The target is a nucleic acid-binding protein from Streptomyces.

Target sequence: MATTYDFPSDLLAGQEELHQVRAELSALLKRLPWSVEPLDGFSDENGWRKVERPASPGWSADEQAEVEKLRRRERELAVFVSTHRYWSEITGPDQVTARSELKRAHEDPARKTPPGNT

Starting antibody Fv, with VH and VL each numbered sequentially: VH: QVHLVQSGSELKKPGASVKVSCKASGYDFDAYIVKWVRQAPGQGLEWMGWIFELLDKPAYAQGFTGRFVFSLDTSVDTAFLEISSLKTEDTGIYYCATGWPDYADQFTFFSGDTEVWGRGTLVTVSS VL: QSVLTQPPSASGTPGQSVNISCSGSSSNIRRSYFYWYQQLPGTAPKLLIYRNNKRASGVPDRFSGSKSDTSASLAISGLRSEDEADYYCATVDYRTLTMLFGGGTKLTVL

Backbone model:
């Protein structure tokens, strides 16, 4: 059963931008080497789980700056969303559900951003 | 204002499993690293590893690559540590800690100027 | 197999200064940042110093850290009775991608 909350438009827009920033950050982190500094590869097959990492060339200064820029915007948006006044209008158990629904609001065709005059 | 609440003490027998929870308030785990640390009775701190949702990949310290599993449930802002096939040497306090990743920290995304710790969960394994 | 070695104990009187050393055994940590943690009796650890010499939020300026090569030092000036705690250094071994804790130093304030 879906529960529909009437989220303020600025909260919806903030959450949507947060998704976009996180998607960009995730894609960037996944294509960057696993370490910021150059490091040798590592392999450990002595445990219960095989662990393998290739050698890492590290991140360039430009790559580090791009990550930091996205991270700063992500943090700004995460704070805005998590501390929005709307949450003071929602009581305890419902707040958990409402926050979860906000995270998925962009995936719901019935909850599209109202058509606006741009 | 950030707060980590860990699940209560556990008393288990060897061979059993345990799942320790670490719930954040005011945090969104999608944007965090959660770290796990063990402290055996009367002993020092022992780093177990971390999990970061954006990389969809936990990292385990040497010695913790087997029976230990980190997971996140971001819908309820909760991190979990599951330990299977418990041994008496697993007895200790298990801490979770979280902070915003420090991407300027060169190599491993460790915390910057703020880091929040849970109060710990005592796990006792005895026959 | 990197190891961080700390003296098991240190002591001082109120108002004195004390240094707690942390010696690394491996070049795998040479380029790593050091961190320092305080653990008061019966409590969770608290971050004091990050990135070698930067104080965490809310930490008094009488706490300071330094690094030289694979070793680090925590300095506490103007000792107070509330500084009586266990102190741990930490760093990252870049071959294994693991944080290492020192064995801890029990500071007694007499």
């Amino acid at each position: 059963m879906a529960t529909t909350y009437d989220f303020p438009s600025d909260l919806l827009a903030g959450q949507e931008e947060l998704h976009q920033v996180r998607a960009e950050l995730s894609a960037l982190l996944k294509r960057l080497p696993w370490s910021v500094e150059p490091l040798d590869g590592f392999s450990d097959e002595n445990g219960w789980r095989k662990v393998e990492r290739p050698a890492s060339p590290g991140w360039s200064a430009d790559e580090q700056a791009e990550v930091e820029k996205l991270r700063r915007r992500e943090r700004e948006l995460a704070v805005f969303v998590s501390t929005h006044r709307y949450w003071s209008e929602i009581t305890g158990p419902d707040q958990v559900t409402a926050r979860s629904e906000l995270k998925r609001a962009h995936e719901d065709p019935a909850r599209k951003t109202p058509p606006g005059n741009t | 204002q950030v707060h980590l609440v860990q699940s209560g003490s556990e008393l288990k027998k060897p061979g059993a499993s345990v799942k320790v929870s670490c719930k954040a308030s005011g945090y969104d785990f999608d944007a965090y690293i959660v770290k796990w640390v063990r402290q055996a009775p009367g002993q020092g701190l022992e780093w177990m590893g971390w999990i970061f949702e954006l990389l969809d990949k936990p990292a385990y310290a040497q010695g913790f690559t087997g029976r230990f599993v980190f997971s996140l449930d971001t819908s309820v802002d909760t991190a979990f540590l599951e330990i299977s096939s418990l041994k008496t040497e697993d007895t200790g306090i298990y801490y979770c800690a979280t902070g915003w990743p420090d991407y300027a920290d060169q190599f491993t995304f460790f915390s910057g100027d703020t880091e929040v710790w849970g109060r710990g969960t005592l796990v006792t394994v005895s026959s | 197999q990197s190891v961080l070695t700390q003296p098991p104990s240190a002591s001082g009187t109120p108002g004195q200064s004390v240094n707690i050393s942390c010696s690394g055994s491996s070049s795998n940590i040479r380029r790593s940042y050091f961190y320092w943690y305080q653990q008061l009796p019966g409590t969770a650890p608290k971050l004091l110093i990050y990135r070698n010499n930067k104080r965490a939020s809310g930490v008094p300026d009488r706490f300071s850290g330094s690094k030289s090569d694979t070793s680090a030092s925590l300095a506490i000036s103007g000792l107070r009775s509330e500084d009586e705690a266990d102190y741990y250094c930490a760093t990252v071994d870049y071959r294994t991608l693991t944080m290492l804790f020192g064995g801890g130093t029990k500071l007694t304030v007499l």

All structures and binding changes here are computed predictions, not laboratory measurements.

## Round 1: Larger aromatics

What happens on mutating VH phenylalanine 52 to tryptophan and VH leucine 55 to tyrosine?

Result: The variant comes out behind in the prediction. VH Leu55 originally rests against target Leu29, which VH Phe52 just grazes. Larger rings may crowd this spot, but the variant cannot be placed reliably, so its contacts are unknown.

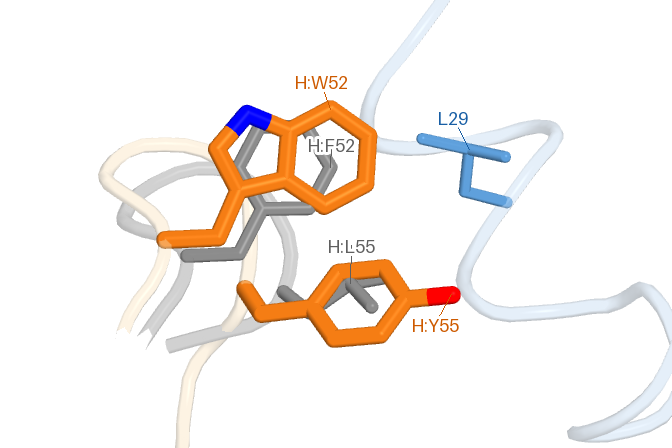
VH leucine 55 to tyrosine and phenylalanine 52 to tryptophan are overlaid on the baseline pose, with old side chains gray, new ones orange and target Leu29 blue. Dashes in these pictures mark polar contacts in a single prediction; the text follows the consensus of the predictions, so the two can differ.

## Round 2: VH 26 and 52

How about VH glycine 26 to aspartate with VH phenylalanine 52 to valine?

Result: This pair is inferior by the score. The original residues lightly touch target Ser82 and Leu29, respectively. With no dependable pose for the variant, such faint contacts leave the loss unexplained.

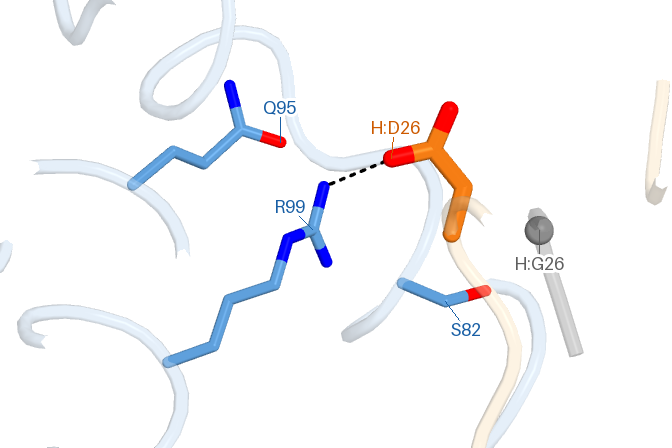
VH glycine 26 to aspartate is shown with target Ser82, Gln95 and Arg99.

## Round 3: Moving a charge

What follows from VH aspartate 28 to glutamine plus VH leucine 54 to aspartate?

Result: The mutations are predicted to diminish binding sharply. In the baseline, VH Asp28 forms salt bridges with target Arg22 and Lys103, while VH Leu54 meets target Leu25 and makes a backbone hydrogen bond to Ser26. No clear pose emerges, but removing a paired charge and putting another beside a hydrophobic residue could both be costly.

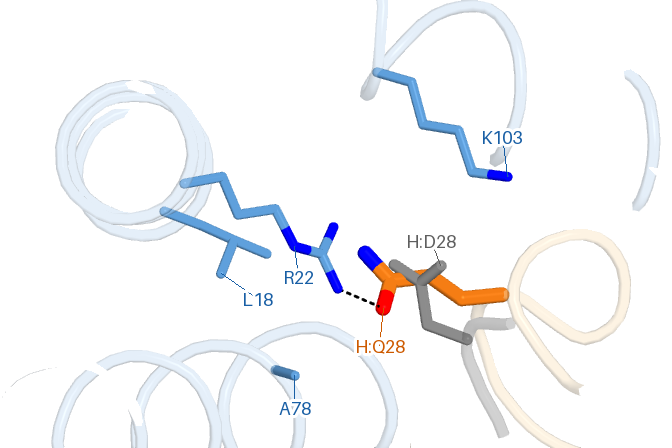
VH aspartate 28 to glutamine appears with target Leu18, Arg22, Ala78 and Lys103.

## Round 4: Two leucines and a glutamine

How do VH leucine 54 to valine, leucine 55 to glutamate and glutamine 106 to methionine fare together?

Result: The modelled interface deteriorates badly, leaving no trustworthy pose. The leucines had covered target Leu25 and Leu29, and VH Gln106 had shared a backbone hydrogen bond with target Val36. A shorter valine and a charged glutamate probably suit that greasy patch poorly.

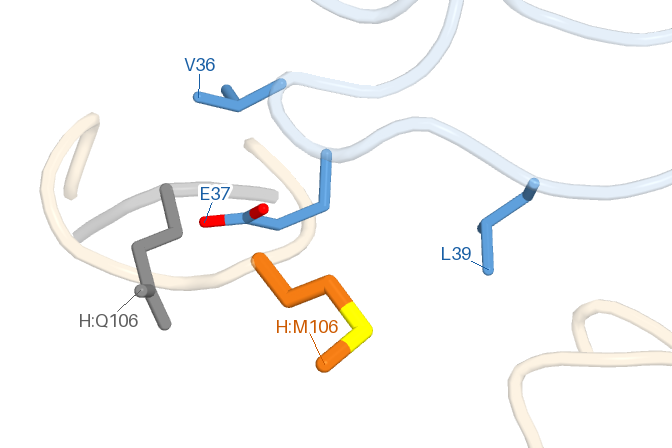
VH glutamine 106 to methionine is drawn with target Val36, Glu37 and Leu39.

## Round 5: VH 54 and 101

What about VH leucine 54 to tryptophan alongside VH proline 101 to glutamate?

Result: The design is far inferior by the score. Its placement is uncertain, but tryptophan may be too bulky for the leucine's place against target Leu25. VH Pro101 only brushes target Arg71, though replacing its rigid ring could loosen CDR-H3.

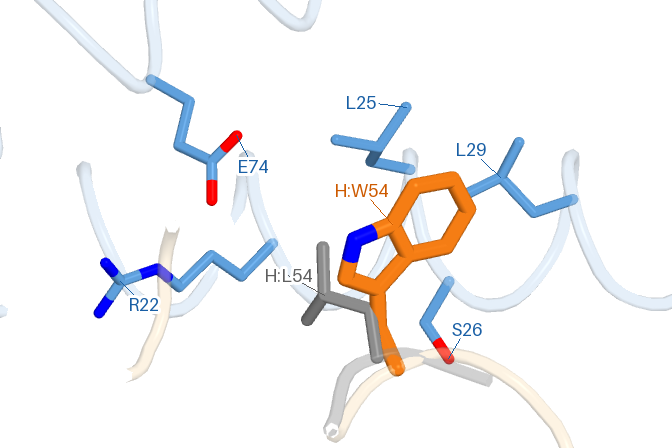
VH leucine 54 to tryptophan is overlaid on the baseline pose near target Leu25, Ser26 and Leu29.

## Round 6: Two added acids

Do VH alanine 31 to glutamate and VH phenylalanine 107 to aspartate change the picture?

Result: They are predicted to destabilize the complex. VH Ala31 skims target Arg22 and Glu74, and VH Phe107 skims target Trp34 and Ser35. The variant has no reliable pose, so repulsion between VH Glu31 and target Glu74 is only a possibility.

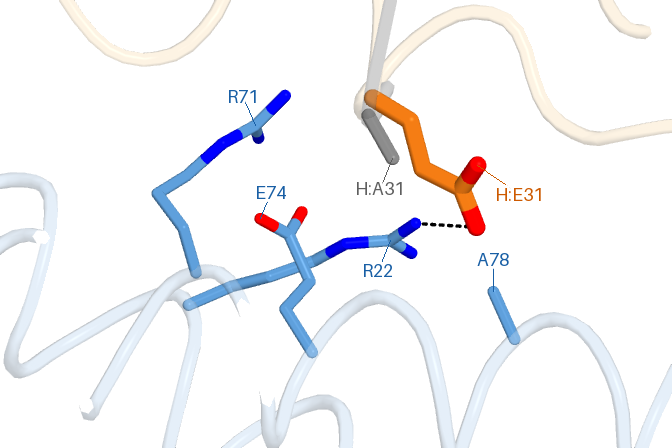
VH alanine 31 to glutamate is shown among target Arg22, Arg71, Glu74 and Ala78.

## Round 7: One mutation per chain

What comes of VH glutamine 106 to phenylalanine with VL leucine 97 to glutamate?

Result: The prediction is essentially level, and the starting design remains the baseline. VH Phe106 trades the backbone bond to target Val36 for packing against Trp34. VL Glu97 forms salt bridges with target Arg49 and Arg53, replacing leucine's packing against Trp34 and Arg53. The pose shifts and adds contacts with target Trp48 and Leu29, so gains and losses may cancel.

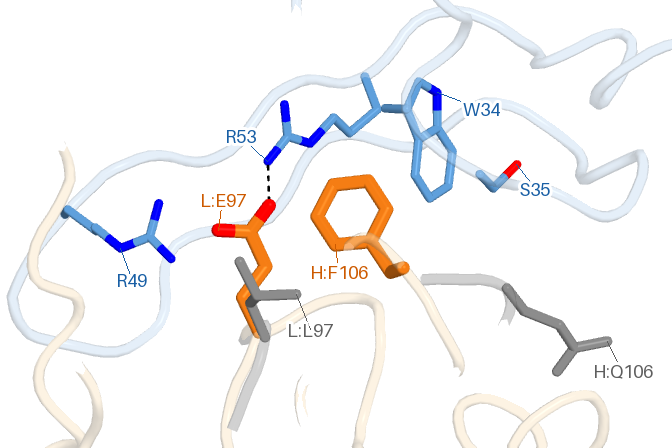
VH glutamine 106 to phenylalanine and VL leucine 97 to glutamate appear with target Trp34, Arg49 and Arg53, the old binder overlaid on the new pose.

## Round 8: Exchanging hydrophobic residues

Does it matter if VH leucine 55 goes to phenylalanine and VH phenylalanine 107 to leucine?

Result: The exchange falls behind in the prediction. Without a credible new pose the cause is unclear, though target Leu29 may again fit leucine better than a ring. The light touch of VH Phe107 on target Trp34 and Ser35 could also matter.

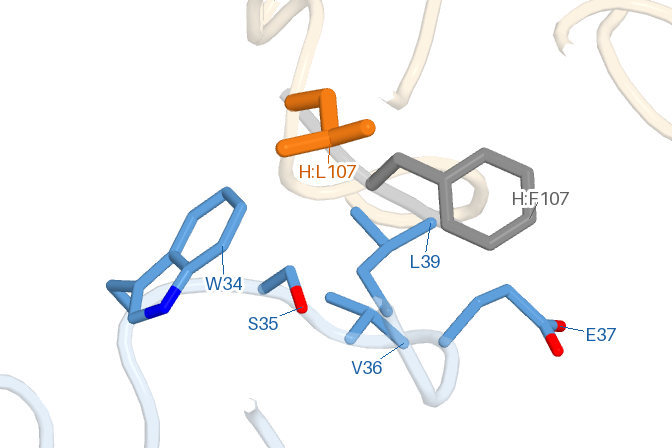
VH phenylalanine 107 to leucine is overlaid on the baseline pose beside target Trp34, Ser35 and Leu39.

## Round 9: VH 100 and 108

What is the effect of VH tryptophan 100 to glutamate and VH threonine 108 to tyrosine?

Result: The modelled interface improves, making this the new baseline. VH Trp100 had lain against target Arg71, Glu74 and Arg75, whereas glutamate forms salt bridges with both arginines. VH Phe52 also settles against target Leu29. Neither residue at VH 108 holds a steady contact here, so charge pairing is a plausible explanation, although the mutations are not tested separately.

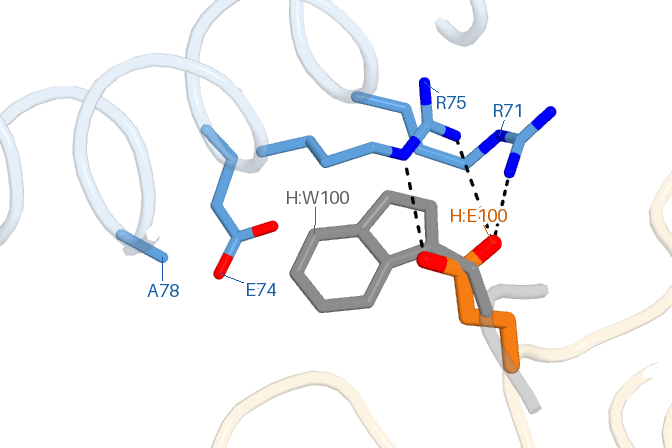
VH tryptophan 100 to glutamate is drawn with target Arg71, Glu74, Arg75 and Ala78.

## Round 10: The CDR-L3 loop

How does the design respond to VL tyrosine 94 to tryptophan and VL threonine 96 to leucine?

Result: It is superior by the score, and both mutations join the baseline. VL Tyr94 had touched target Leu39 and made a backbone hydrogen bond to Arg53. Tryptophan gives up that bond but spreads across target Trp34, Leu39 and Asp40, probably burying more surface. VL 96 stays peripheral, while VH Asp30 gains a salt bridge to target Lys103.

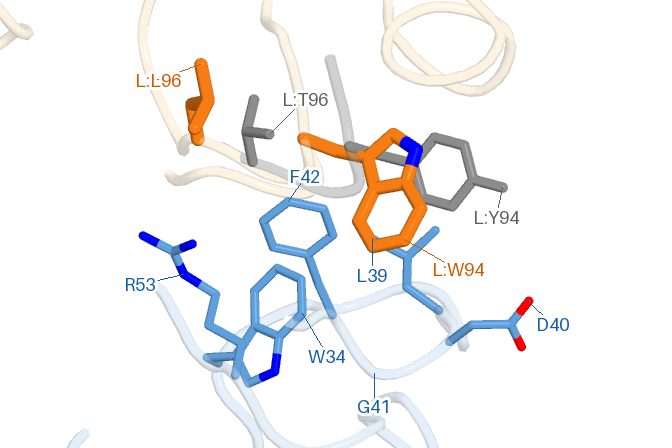
VL tyrosine 94 to tryptophan and threonine 96 to leucine appear with target Trp34, Leu39, Asp40, Phe42 and Arg53.

## Round 11: VH 106 and VL 94

What if VH glutamine 106 to asparagine accompanies VL tryptophan 94 to tyrosine?

Result: The pair is predicted to diminish binding. VL Tyr94 recovers its backbone bond to target Arg53 but does not reach Trp34 or Asp40. VH Asn106 bonds to the backbone of target Trp34, replacing glutamine's packing against Glu37. The hydrogen bonds apparently fail to repay the lost packing.

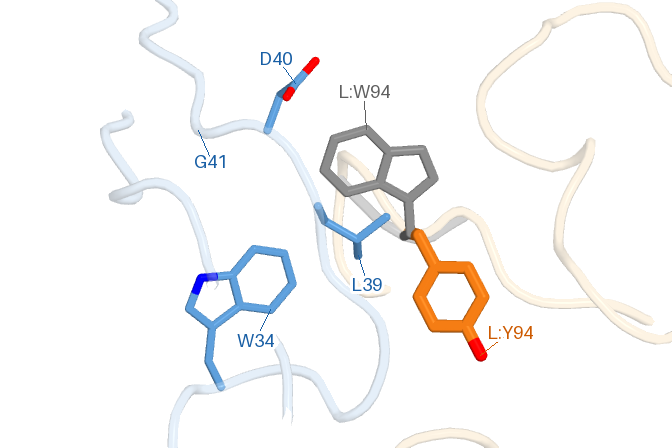
VL tryptophan 94 to tyrosine is shown with target Trp34, Leu39, Asp40 and Gly41.

## Round 12: VH 31, 106 and 108

Where do VH alanine 31 to glycine, glutamine 106 to phenylalanine and tyrosine 108 to proline lead?

Result: The modelled interface deteriorates. VH Tyr108 leans on target Trp59 in the current baseline, and proline loses that contact. VH Gly31 exchanges packing against target Glu74 for a backbone bond to Arg71, and VH 106 moves from target Glu37 to Leu39. Other contacts with target Lys30, Leu39 and Lys103 disappear, suggesting a wider disturbance.

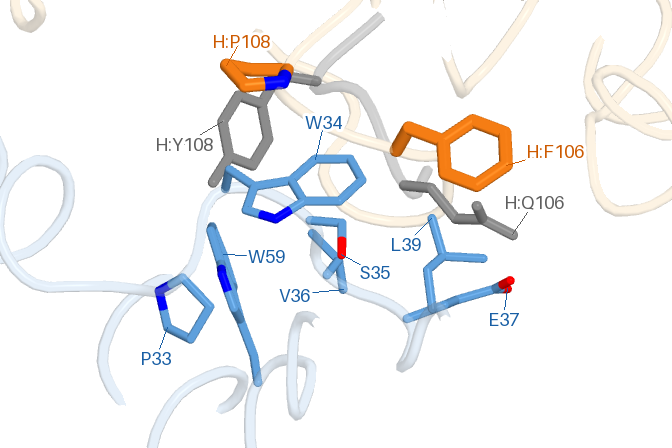
VH glutamine 106 to phenylalanine and tyrosine 108 to proline are drawn with target Trp34, Glu37, Leu39 and Trp59.

## Round 13: Two tyrosines

How do VH tyrosine 103 to methionine and VH tyrosine 108 to tryptophan compare with the baseline?

Result: They come out behind in the prediction. VH Met103 keeps contact with target Trp59, Val67 and Arg71 but loses Leu29, while VH Trp108 reaches target Leu29 and Val36 as well as Trp59. The contacts alone do not explain the decline.

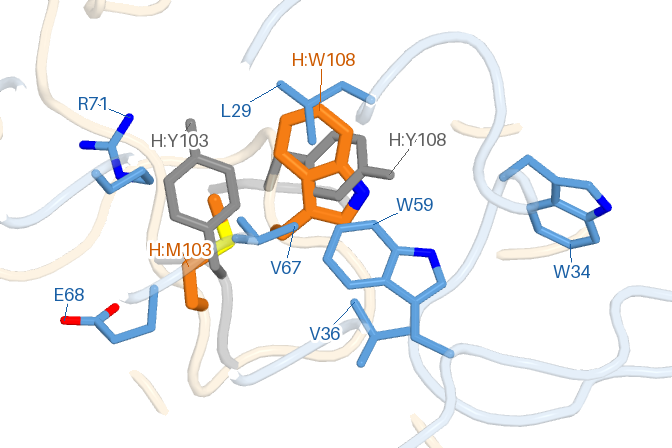
VH tyrosine 103 to methionine and tyrosine 108 to tryptophan appear with target Leu29, Val36, Trp59, Val67 and Arg71.

## Round 14: VH 26 and 54

What happens with VH glycine 26 to arginine and VH leucine 54 to phenylalanine?

Result: By the score, this variant is inferior. VH 26 has no lasting target contact before or after. VH Phe54 retains leucine's contacts with target Leu25, Ser26 and Leu29 and adds Arg22, so no missing contact accounts for the loss.

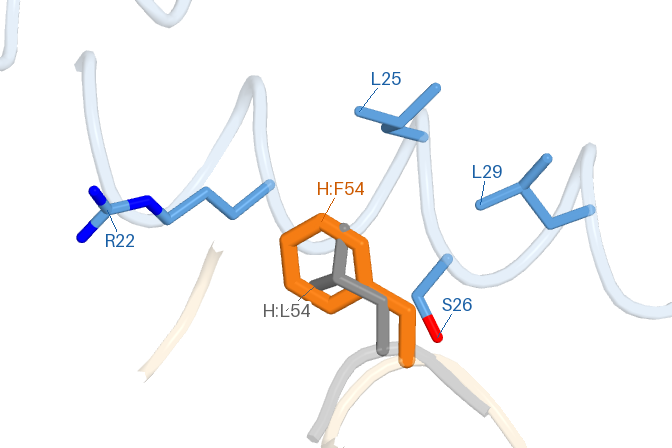
VH leucine 54 to phenylalanine is shown with target Arg22, Leu25, Ser26 and Leu29.

## Round 15: Two aspartates

What do VH aspartate 30 to tryptophan and VH aspartate 56 to glutamate bring?

Result: Together they are predicted to destabilize the complex. VH Trp30 still lies against target Arg22 but cannot keep aspartate's salt bridges to Arg22 and Lys103. The longer VH Glu56 loses the bridge to target Lys30 and hardly meets it. These losses probably outweigh a new contact between VH Leu54 and target Arg22.

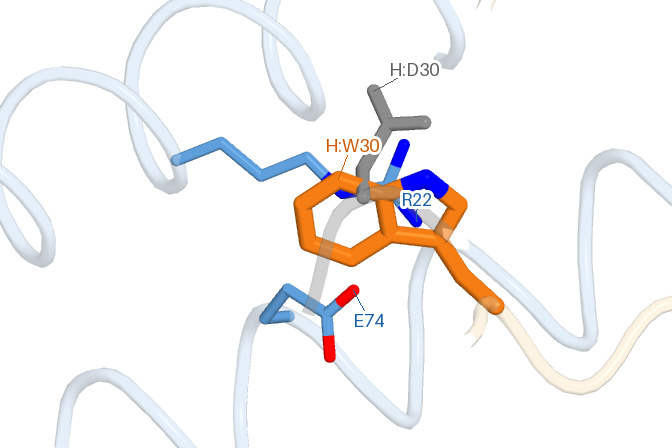
VH aspartate 30 to tryptophan appears with target Arg22 and Glu74, the old binder overlaid on the new pose.

## Round 16: A leucine in each chain

How about VH leucine 54 to glutamine with VL leucine 97 to proline?

Result: The design falls far behind in the prediction. VH Gln54 gains a hydrogen bond to target Glu74 but leaves Leu29, and VL Pro97 keeps target Arg53 but leaves Trp34. VH contacts with target Leu39, Trp59 and Lys103 also vanish. Reduced hydrophobic coverage is a likely cause.

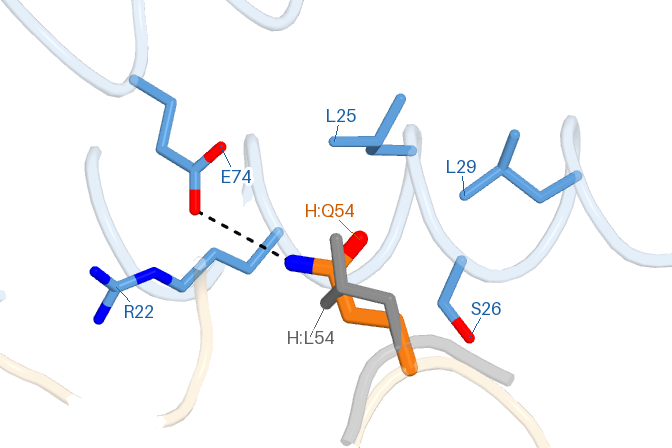
VH leucine 54 to glutamine is drawn with target Leu25, Ser26, Leu29 and Glu74.

## Round 17: VH 30, 105 and 107

What follows from VH aspartate 30 to phenylalanine, aspartate 105 to glycine and phenylalanine 107 to isoleucine?

Result: The trio is predicted to boost binding and is carried forward. VH Ile107 contacts target Trp34 as well as Leu39. VH 105 remains marginal, but glycine may let the loop settle: VH Gln106 gains a backbone bond to target Glu37 and packing against Leu39, and VH Tyr108 reaches target Val36.

There are costs. VH Phe30 stays against target Arg22 without aspartate's salt bridges, VH Glu100 loses its bridge to target Arg75, and VL Arg31 leaves target Leu39.

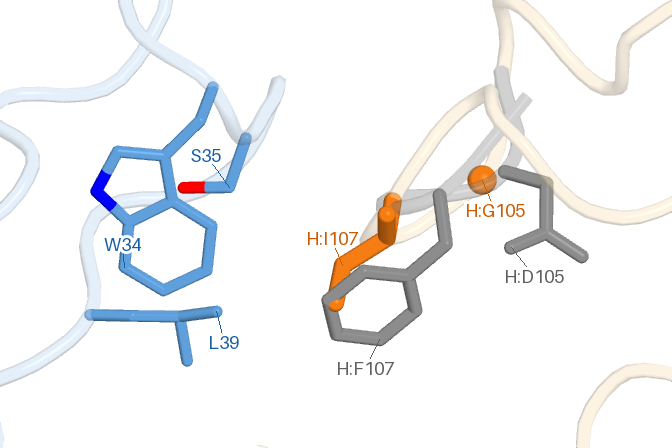
VH phenylalanine 107 to isoleucine and aspartate 105 to glycine appear with target Trp34, Ser35 and Leu39.

## The resulting design

The best design overall combines the mutations of rounds 9, 10 and 17. It is far superior to the start by the score, and its interface is predicted with moderate confidence.

Final sequence: VH: QVHLVQSGSELKKPGASVKVSCKASGYDFFAYIVKWVRQAPGQGLEWMGWIFELLDKPAYAQGFTGRFVFSLDTSVDTAFLEISSLKTEDTGIYYCATGEPDYAGQIYFFSGDTEVWGRGTLVTVSS VL: QSVLTQPPSASGTPGQSVNISCSGSSSNIRRSYFYWYQQLPGTAPKLLIYRNNKRASGVPDRFSGSKSDTSASLAISGLRSEDEADYYCATVDWRLLTMLFGGGTKLTVL

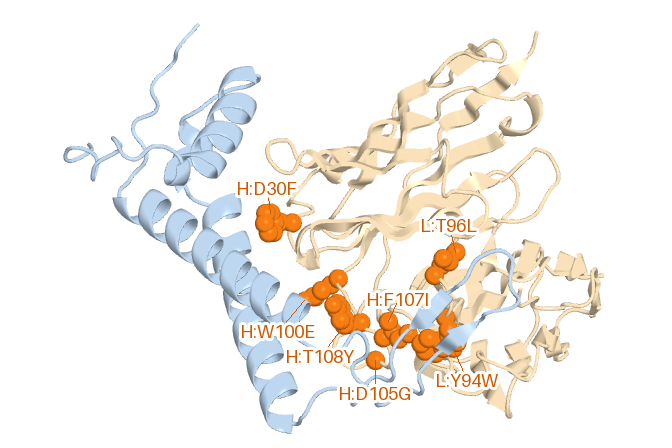
The whole final complex shows the target in pale blue, the binder in pale orange and side chains that differ from the start as orange spheres.

## What this target wants

Every round changes several residues, so preferences at individual positions are inferences. The predictions favor hydrophobic coverage of two target regions. Around target Leu25 and Leu29, they favor keeping VH Phe52, Leu54 and Leu55, with VH Tyr103 and Tyr108 extending the cover to target Trp59. Around target Trp34 and Leu39, they favor aliphatic VH Ile107 and VL Leu97 plus the broad ring of VL Trp94, while VH Gln106 pairs with the backbone of target Val36 and Glu37.

Acidic side chains appear to suit the target's basic residues: VH Glu100 meets target Arg71, VH Asp28 meets target Arg22, and VH Asp77 meets target Lys103. VH 30, however, can give up its charge for phenylalanine alongside the CDR-H3 mutations of round 17.

The predictions argue against polar or aromatic replacements for VH Leu54 and Leu55, prolines at VH 108 or VL 97, and trading broad hydrophobic packing for an isolated hydrogen bond.